# Side-chain changes in a nanobody modeled against a short-chain dehydrogenase

The target is a short-chain dehydrogenase from a Verrucomicrobiota bacterium, and the sequence used may represent just one domain. The binder is a nanobody (VHH). All structures and effects on binding described here are computed, and none has been tested experimentally.

Target sequence: MKIEGCSALITGASAGIGREFARQLATRARTLVLVARREQRLNELRDELRNRNAHLSVHARVVDLCDKSQIDELVRWLEENKINIDFLINNAGPHC

Starting nanobody: QVQLQESGGGLVQAGGSLRLSCVASGRISDSWRTVWFRQAPGKERKFVAAILLDIIIYAESVKGRFTISRDNAKNTVHLQMNSLKPEDTAVYYCHSNYVRGGGQYWGKGTQVTVSS

The predicted pose of the binder on its target:
């Protein structure tokens, strides 16, 4: 399993350990799907990472992971966009 | 199924060192992310250090003092804690998740107490 060229989905991506994982992966991954509840912070991170790596396909998805219908929508979106996740990096706690 | 068990906690004077171990009952590998968290009484659980493949991340409060490492042959992740401070007093938990599947597991915690 290699980081280079991977597709990763990172939950809790807008702050803390999730944001740090996103930054570490950004120069090595091909695709990042950033998932968090806070839209403004998430979009700021997406833009930061695009600036770090012109070859990165980065997507910001505002999802409340305590809401199963939003999780289902995220899964459908991944399927519709033909994104196969190699790494699931789950930093959002199940504290709902 | 994987079970995690922490060890190596205890009572130590400020400036001292402890080495924590997180041992998995099942095989873990480079594709498993392991995170050390800590929780002081009455406080939220906070991350301390994380390891996945060659990626290592530290909380700012422990950077330069703590070192995380992985021994795949022994299914063990270590946290070397040097220059300990009373502020480091907490229950330390290890958490591991398989990045290809979503399985995640928590240890029961080990107490670290740093006296002034």
């Amino acid at each position: 399993m290699k980081i280079e060229g991977c597709s990763a989905l990172i939950t809790g991506a807008s702050a803390g350990i999730g944001r740090e994982f996103a930054r570490q992966l950004a120069t090595r991954a091909r695709t990042l799907v950033l998932v968090a509840r806070r839209e403004q912070r998430l979009n700021e991170l997406r833009d930061e990472l695009r600036n770090r790596n012109a070859h990165l396909s980065v997507h910001a998805r505002v999802v409340d992971l305590c809401d199963k219908s939003q999780i289902d929508e995220l899964v459908r979106w991944l399927e519709e966009n033909k994104i196969n996740i190699d790494f699931l990096i789950n930093n959002a706690g199940p504290h709902c | 199924q994987v079970q995690l068990q922490e060890s190596g906690g205890g009572l130590v004077q400020a400036g001292g060192s402890l080495r924590l171990s997180c041992v998995a009952s099942g095989r873990i590998s480079d594709s498993w992310r392991t995170v050390w968290f800590r929780q002081a009484p009455g406080k939220e659980r906070k991350f301390v250090a994380a390891i996945l493949l060659d990626i290592i991340i530290y909380a700012e409060s422990v950077k330069g003092r703590f070192t995380i490492s992985r021994d795949n042959a022994k299914n063990t992740v270590h946290l070397q804690m040097n220059s300990l401070k009373p502020e480091d007093t907490a229950v330390y938990y290890c958490h591991s998740n398989y990045v290809r599947g979503g399985g995640q597991y928590w240890g029961k915690g080990t107490q670290v107490t740093v006296s002034s």

The target site comprises helical residues (Ile17, Glu20, Phe21, Gln24, Leu25), a strand (Phe87 to Asn90) and loop residues (Met1, Ile3, Arg28, Ile85, Asp86, Asn91). Numbering is sequential along each chain and follows no antibody scheme. Each mutant is made from, and compared with, the best design so far, called the working design.

## 1. V99T

Binder Val99, in CDR3, lies against target Phe87 and forms a backbone-to-backbone hydrogen bond with Leu88. Computed binding is essentially unchanged by V99T, and valine stays. Threonine keeps these interactions and also touches Leu88, probably fitting because it shares valine's small, branched shape.

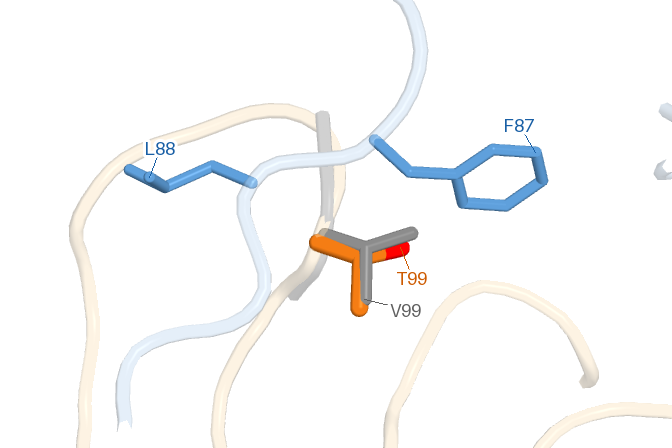
V99T beside target Phe87 and Leu88, with the old side chain gray, the new one orange and target residues blue. The close-ups each come from a single predicted structure, whose polar contacts are dashed; a bond that most other predictions lack is treated as absent in the text.

## 2. R33K

In CDR1, binder Arg33 contacts target Phe21 and Ile89 and hydrogen-bonds to Asn91 and the Asn90 backbone. R33K scores above the starting design and is carried forward. Lysine retains the Phe21 contact and the Asn90 bond. Target Gln24 gains a hydrogen bond from the backbone of binder Ile56 and loses contact with Ile57. A slimmer positive group may fit this spot more easily.

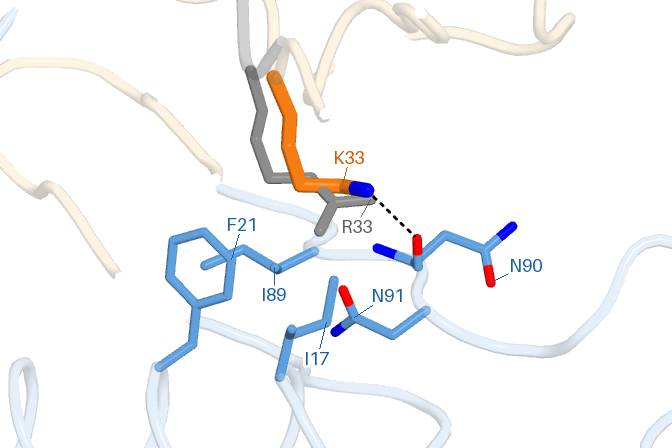
R33K with target Ile17, Phe21, Ile89, Asn90 and Asn91.

## 3. L53Y and V99W

Binder Leu53, in CDR2, touches target Ile3 and Phe87, while Val99 meets Phe87 and bonds to the Leu88 backbone. The calculation disfavors this pair, which is dropped. Tyr53 keeps leucine's partners, but Trp99 lacks the backbone bond, and binder Arg100 loses target Met1 and Asp86. Although binder Asn97 gains a bond to the Asn90 backbone, tryptophan may be pushing CDR3 out of place. Neither change is tested alone.

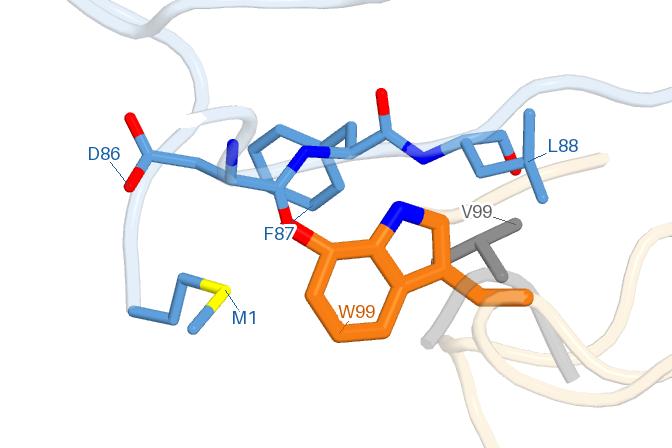
V99W with target Met1, Asp86, Phe87 and Leu88.

## 4. D54Y

Asp54 of CDR2 forms a salt bridge with target Arg28. With D54Y, computed binding goes down, so aspartate is kept. Tyrosine contacts target Ile3 and Arg28 and bonds to the Gln24 backbone, while binder Ile55 loses Ile3. These new contacts apparently do not make up for the lost charge pairing.

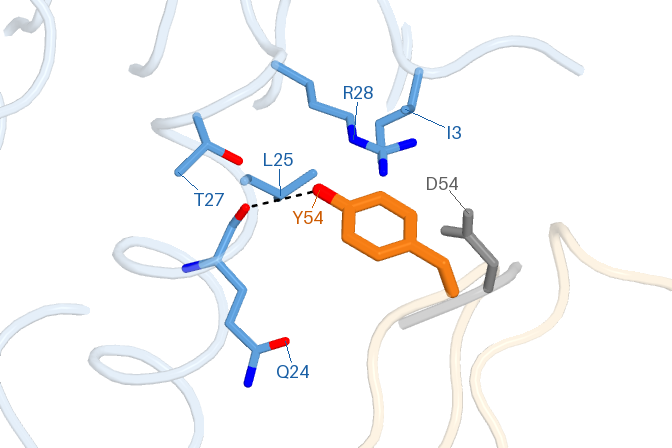
D54Y with target Ile3, Gln24, Leu25, Thr27 and Arg28.

## 5. A50V

Binder Ala50, in CDR2, touches target Phe21. A50V scores about level with the working design and is not adopted. Valine reaches no new partner, and binder Ile55 and Ile56 lose their interactions with target Gln24. The added bulk seems tolerated but unproductive.

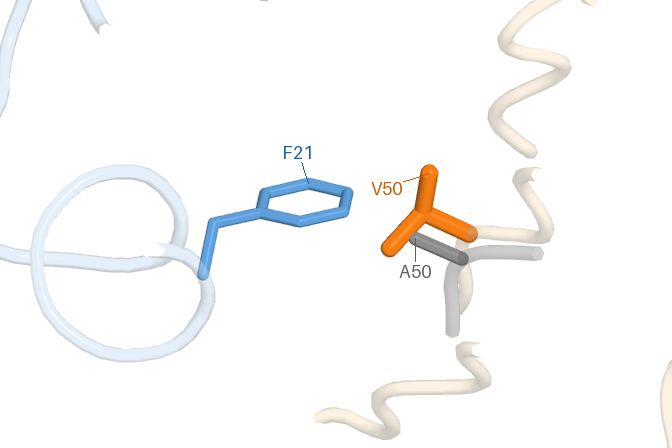
A50V beside target Phe21.

## 6. S31L

Ser31 of CDR1 only grazes target Met1. The S31L mutant is expected to be a stronger binder and becomes the working design. Leucine reaches target Phe87, and covering more of that nonpolar ring is the likely benefit.

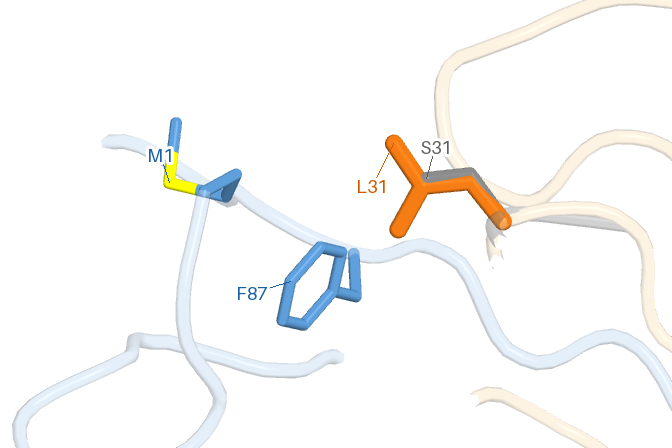
S31L with target Met1 and Phe87.

## 7. L31V and I55L

Binder Leu31 rests on target Phe87, and Ile55 of CDR2 nestles among target Ile3, Phe21, Gln24 and Leu25. This mutant scores below the working design and is set aside. The shorter Val31 only brushes Met1 and Phe87, and Leu55 no longer meets Gln24. Looser packing at either position could be responsible.

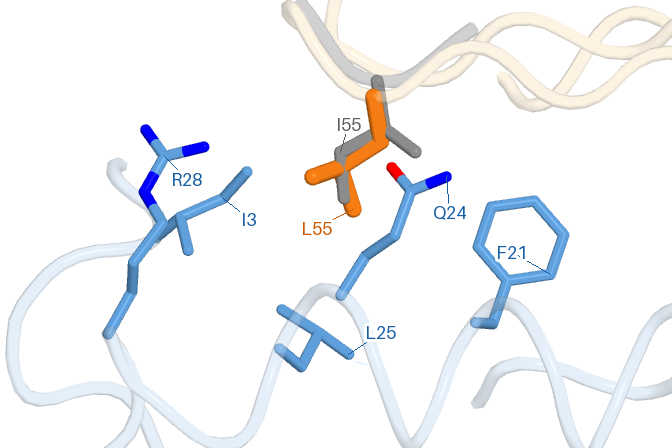
I55L with target Ile3, Phe21, Gln24, Leu25 and Arg28.

## 8. K33H and V99F

In the current model, binder Lys33 contacts target Phe21 and Ile89 and hydrogen-bonds to Asn91. Val99 still meets Phe87 and the Leu88 backbone. Computed binding falls sharply, and both changes are discarded. His33 keeps only Phe21, while Phe99 touches Leu88 without the backbone bond or the Phe87 contact. Binder Asn97 gains a bond to the Asn90 backbone, but rigid rings appear to suit at least one of these positions poorly.

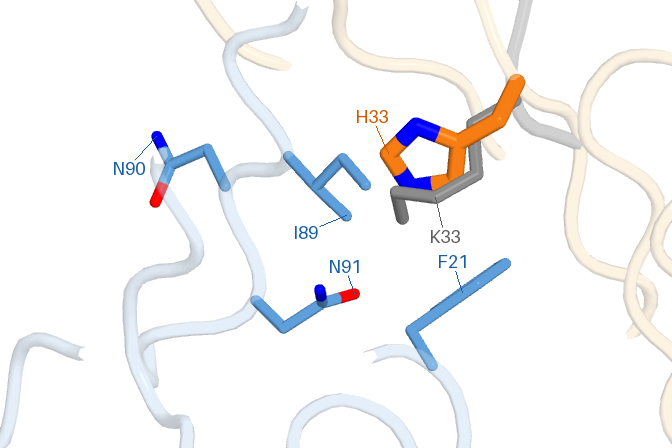
K33H with target Phe21, Ile89, Asn90 and Asn91.

## 9. V35I and L53I

Val35 of CDR1 contacts target Ile17, and binder Leu53 contacts Ile3 and Phe87. The pair is disfavored by the calculation and is not retained. Each isoleucine keeps its predecessor's partners, so the contacts do not explain the decline.

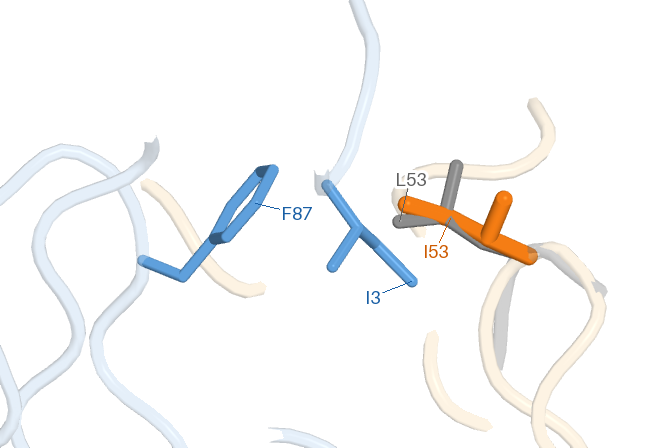
L53I with target Ile3 and Phe87.

## 10. L52Y

Leu52 of CDR2 sits against target Phe21 and Ile89. L52Y is expected to be a much weaker binder, so leucine remains. Tyrosine has the same partners, but binder Ile55 loses target Gln24 and Val99 loses Phe87. The larger ring may crowd the interface and displace its neighbors.

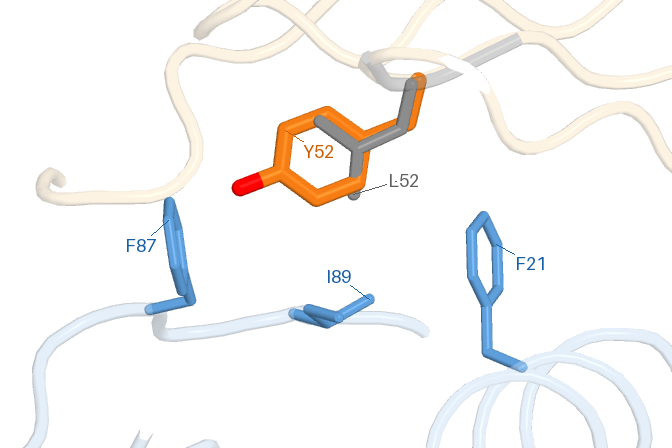
L52Y with target Phe21, Phe87 and Ile89.

## 11. V99L

Binder Val99 touches target Phe87 and pairs with the Leu88 backbone. Computed binding goes down with V99L, and the change is dropped. Leucine preserves these interactions and adds target Ile89, but binder Leu53 loses Phe87. Given that threonine is tolerated, a compact, beta-branched residue may best suit this strand-like pairing.

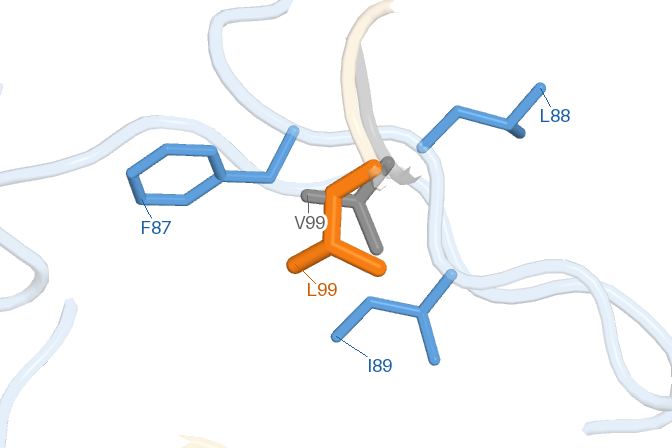
V99L with target Phe87, Leu88 and Ile89.

## 12. L52I and I55D

Binder Leu52 contacts target Phe21 and Ile89, while Ile55 contacts Ile3, Phe21, Gln24 and Leu25. The mutant scores far below the working design and is discarded. Its placement on the target is too uncertain to assign contacts. Burying aspartate's charge in a mostly nonpolar patch is a plausible cause, though L52I may contribute.

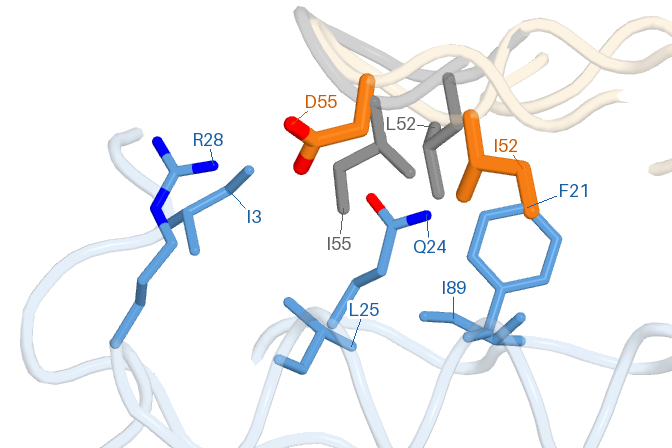
I55D and L52I, overlaid on the earlier design's pose, with target Ile3, Phe21, Gln24, Leu25, Arg28 and Ile89.

## 13. R100Y

Arg100 of CDR3 touches target Met1 and hydrogen-bonds to the Asp86 backbone. The calculation disfavors R100Y, and arginine is kept. Tyrosine retains these interactions and also lies against Asp86, so the contacts offer no clear explanation. Losing a positive charge near that acidic residue may matter.

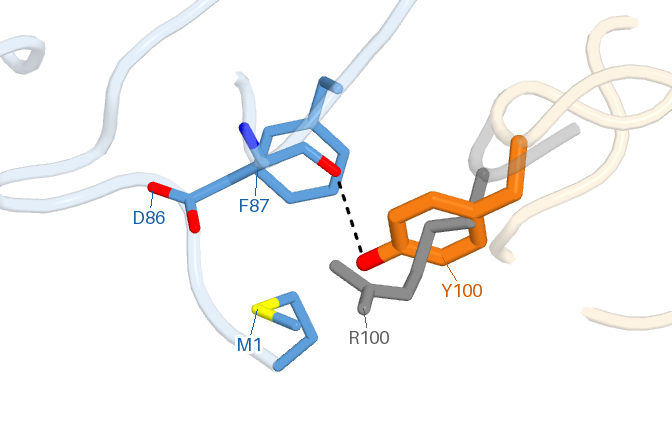
R100Y with target Met1, Asp86 and Phe87.

## 14. K33T

Binder Lys33 extends past target Phe21 and Ile89 to bond with Asn91. With K33T, computed binding drops steeply, so lysine stays. Threonine touches only Phe21, and binder Leu31 loses target Phe87. New interactions of binder Leu52 with Phe87 and Asn97 with the Asn90 backbone do not compensate. Like histidine, threonine probably lacks the reach and charge suited to this position.

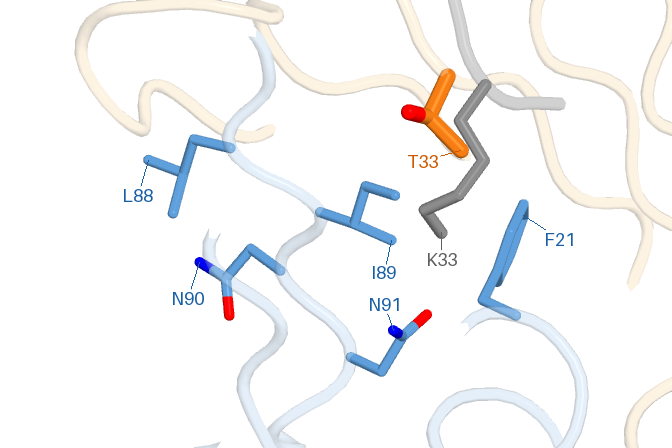
K33T with target Phe21, Leu88, Ile89, Asn90 and Asn91.

## 15. L53F and N97Q

Binder Leu53 contacts target Ile3 and Phe87, whereas Asn97 of CDR3 only skims Leu88 and Asn90. Computed binding goes up, and both changes enter the working design. Phe53 keeps leucine's partners, and the longer Gln97 hydrogen-bonds to the backbone of Leu88 and Asn90. Binder Val99 gains contact with Leu88, and Arg100 with Phe87. Better strand anchoring, aromatic packing or both could account for the gain.

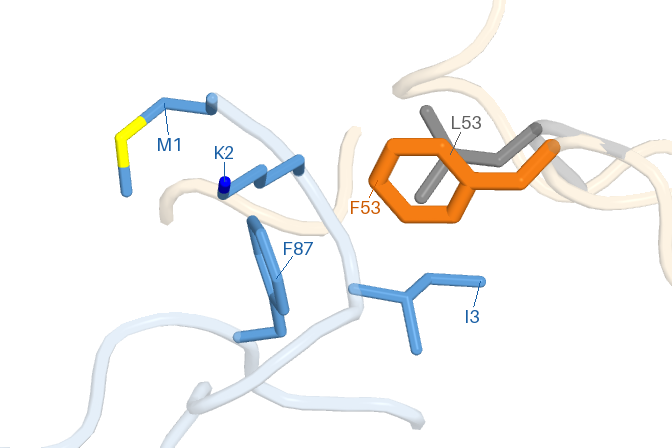
L53F with target Met1, Lys2, Ile3 and Phe87.

## 16. L52Y

L52Y is now made alongside Phe53 and Gln97, with binder Leu52 still against target Phe21 and Ile89. It again scores far below the working design and is dropped. Tyrosine keeps those partners, binder Phe53 gains target Lys2, and Gln97 lies closer against Asn90, but Val99 loses Leu88. The repeated result suggests that tyrosine itself fits poorly here.

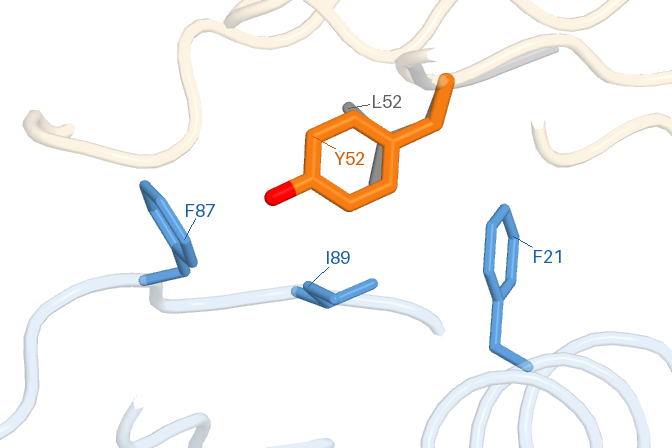
L52Y with target Phe21, Phe87 and Ile89.

## 17. L31I

Binder Leu31 contacts target Phe87. L31I makes little difference to computed binding, and leucine is retained. Isoleucine touches both Phe87 and Met1, and binder Gln97 gains packing against target Asn90. Either isomer appears large enough to cover the ring.

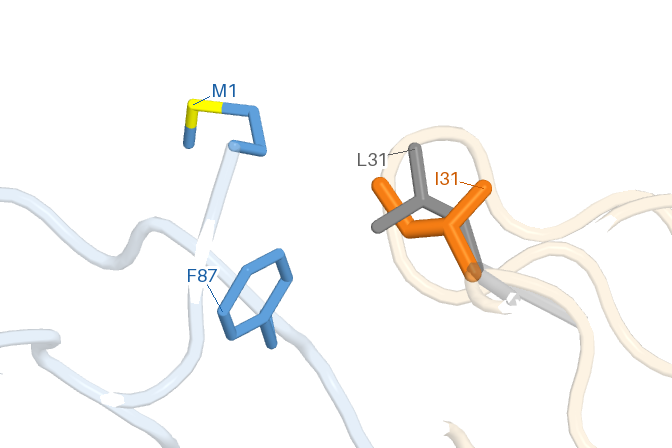
L31I with target Met1 and Phe87.

## 18. V35F

Binder Val35 now makes only marginal contact with target Ile17. V35F is expected to be a weaker binder and is not kept. Phenylalanine reaches Ile17 and Phe21, but binder Gln97 loses its hydrogen bonding to the target strand. The added packing seems to come at the expense of that anchor.

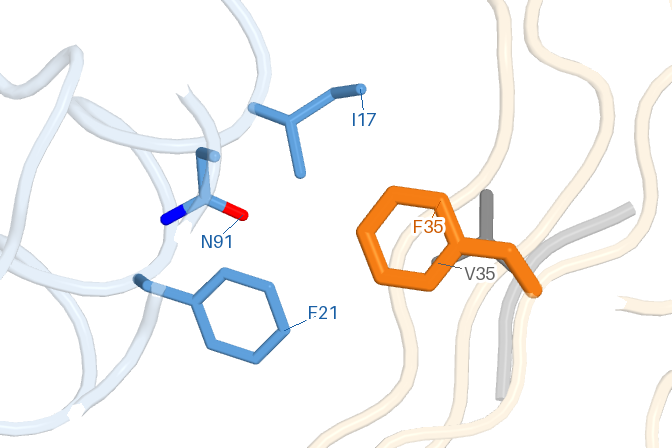
V35F with target Ile17, Phe21 and Asn91.

## The final design

The best design carries S31L, R33K, L53F and N97Q. It scores far above the starting nanobody, and its interface is predicted with confidence.

Final sequence: QVQLQESGGGLVQAGGSLRLSCVASGRISDLWKTVWFRQAPGKERKFVAAILFDIIIYAESVKGRFTISRDNAKNTVHLQMNSLKPEDTAVYYCHSQYVRGGGQYWGKGTQVTVSS

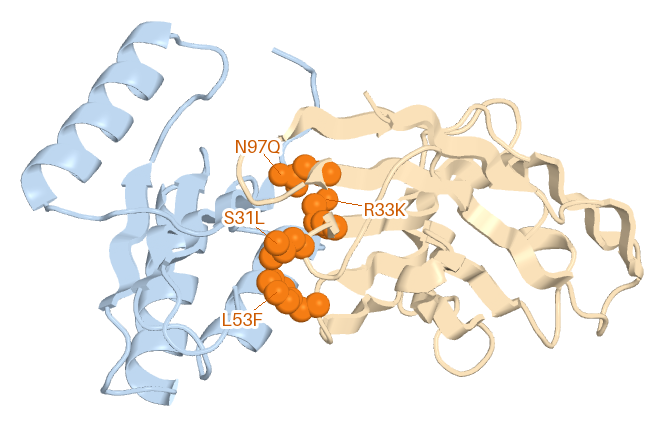
The final complex, with the target pale blue, the binder pale orange and side chains that differ from the start as orange spheres.

## What the target wants from a binder

The predictions favor well-fitted nonpolar side chains over target Ile3, Phe21, Leu25, Phe87 and Ile89. On the binder, these are leucine or isoleucine at 31, leucine at 52, phenylalanine at 53 and isoleucine at 55. Framework Phe47 covers target Ile17, and binder Ile57 lies against Glu20 and Phe21.

Along the target backbone from Asp86 to Asn90, the calculation favors hydrogen bonding from binder Lys33, Gln97 and Arg100, together with backbone pairing by a small, branched valine or threonine at 99. Gln97 and Phe53 are supported only as a pair. Binder Asp54 supplies the preferred negative charge opposite target Arg28.

The predictions argue most strongly against tyrosine at binder position 52 and a short residue such as threonine at 33. They also disfavor tyrosine at 54 or 100, phenylalanine at 35 and leucine at 99. Aromatic rings at 99 and a charge at 55 look risky, although these occur only in combined changes. Extra contacts alone do not raise computed binding, especially when they disturb interactions with the target strand.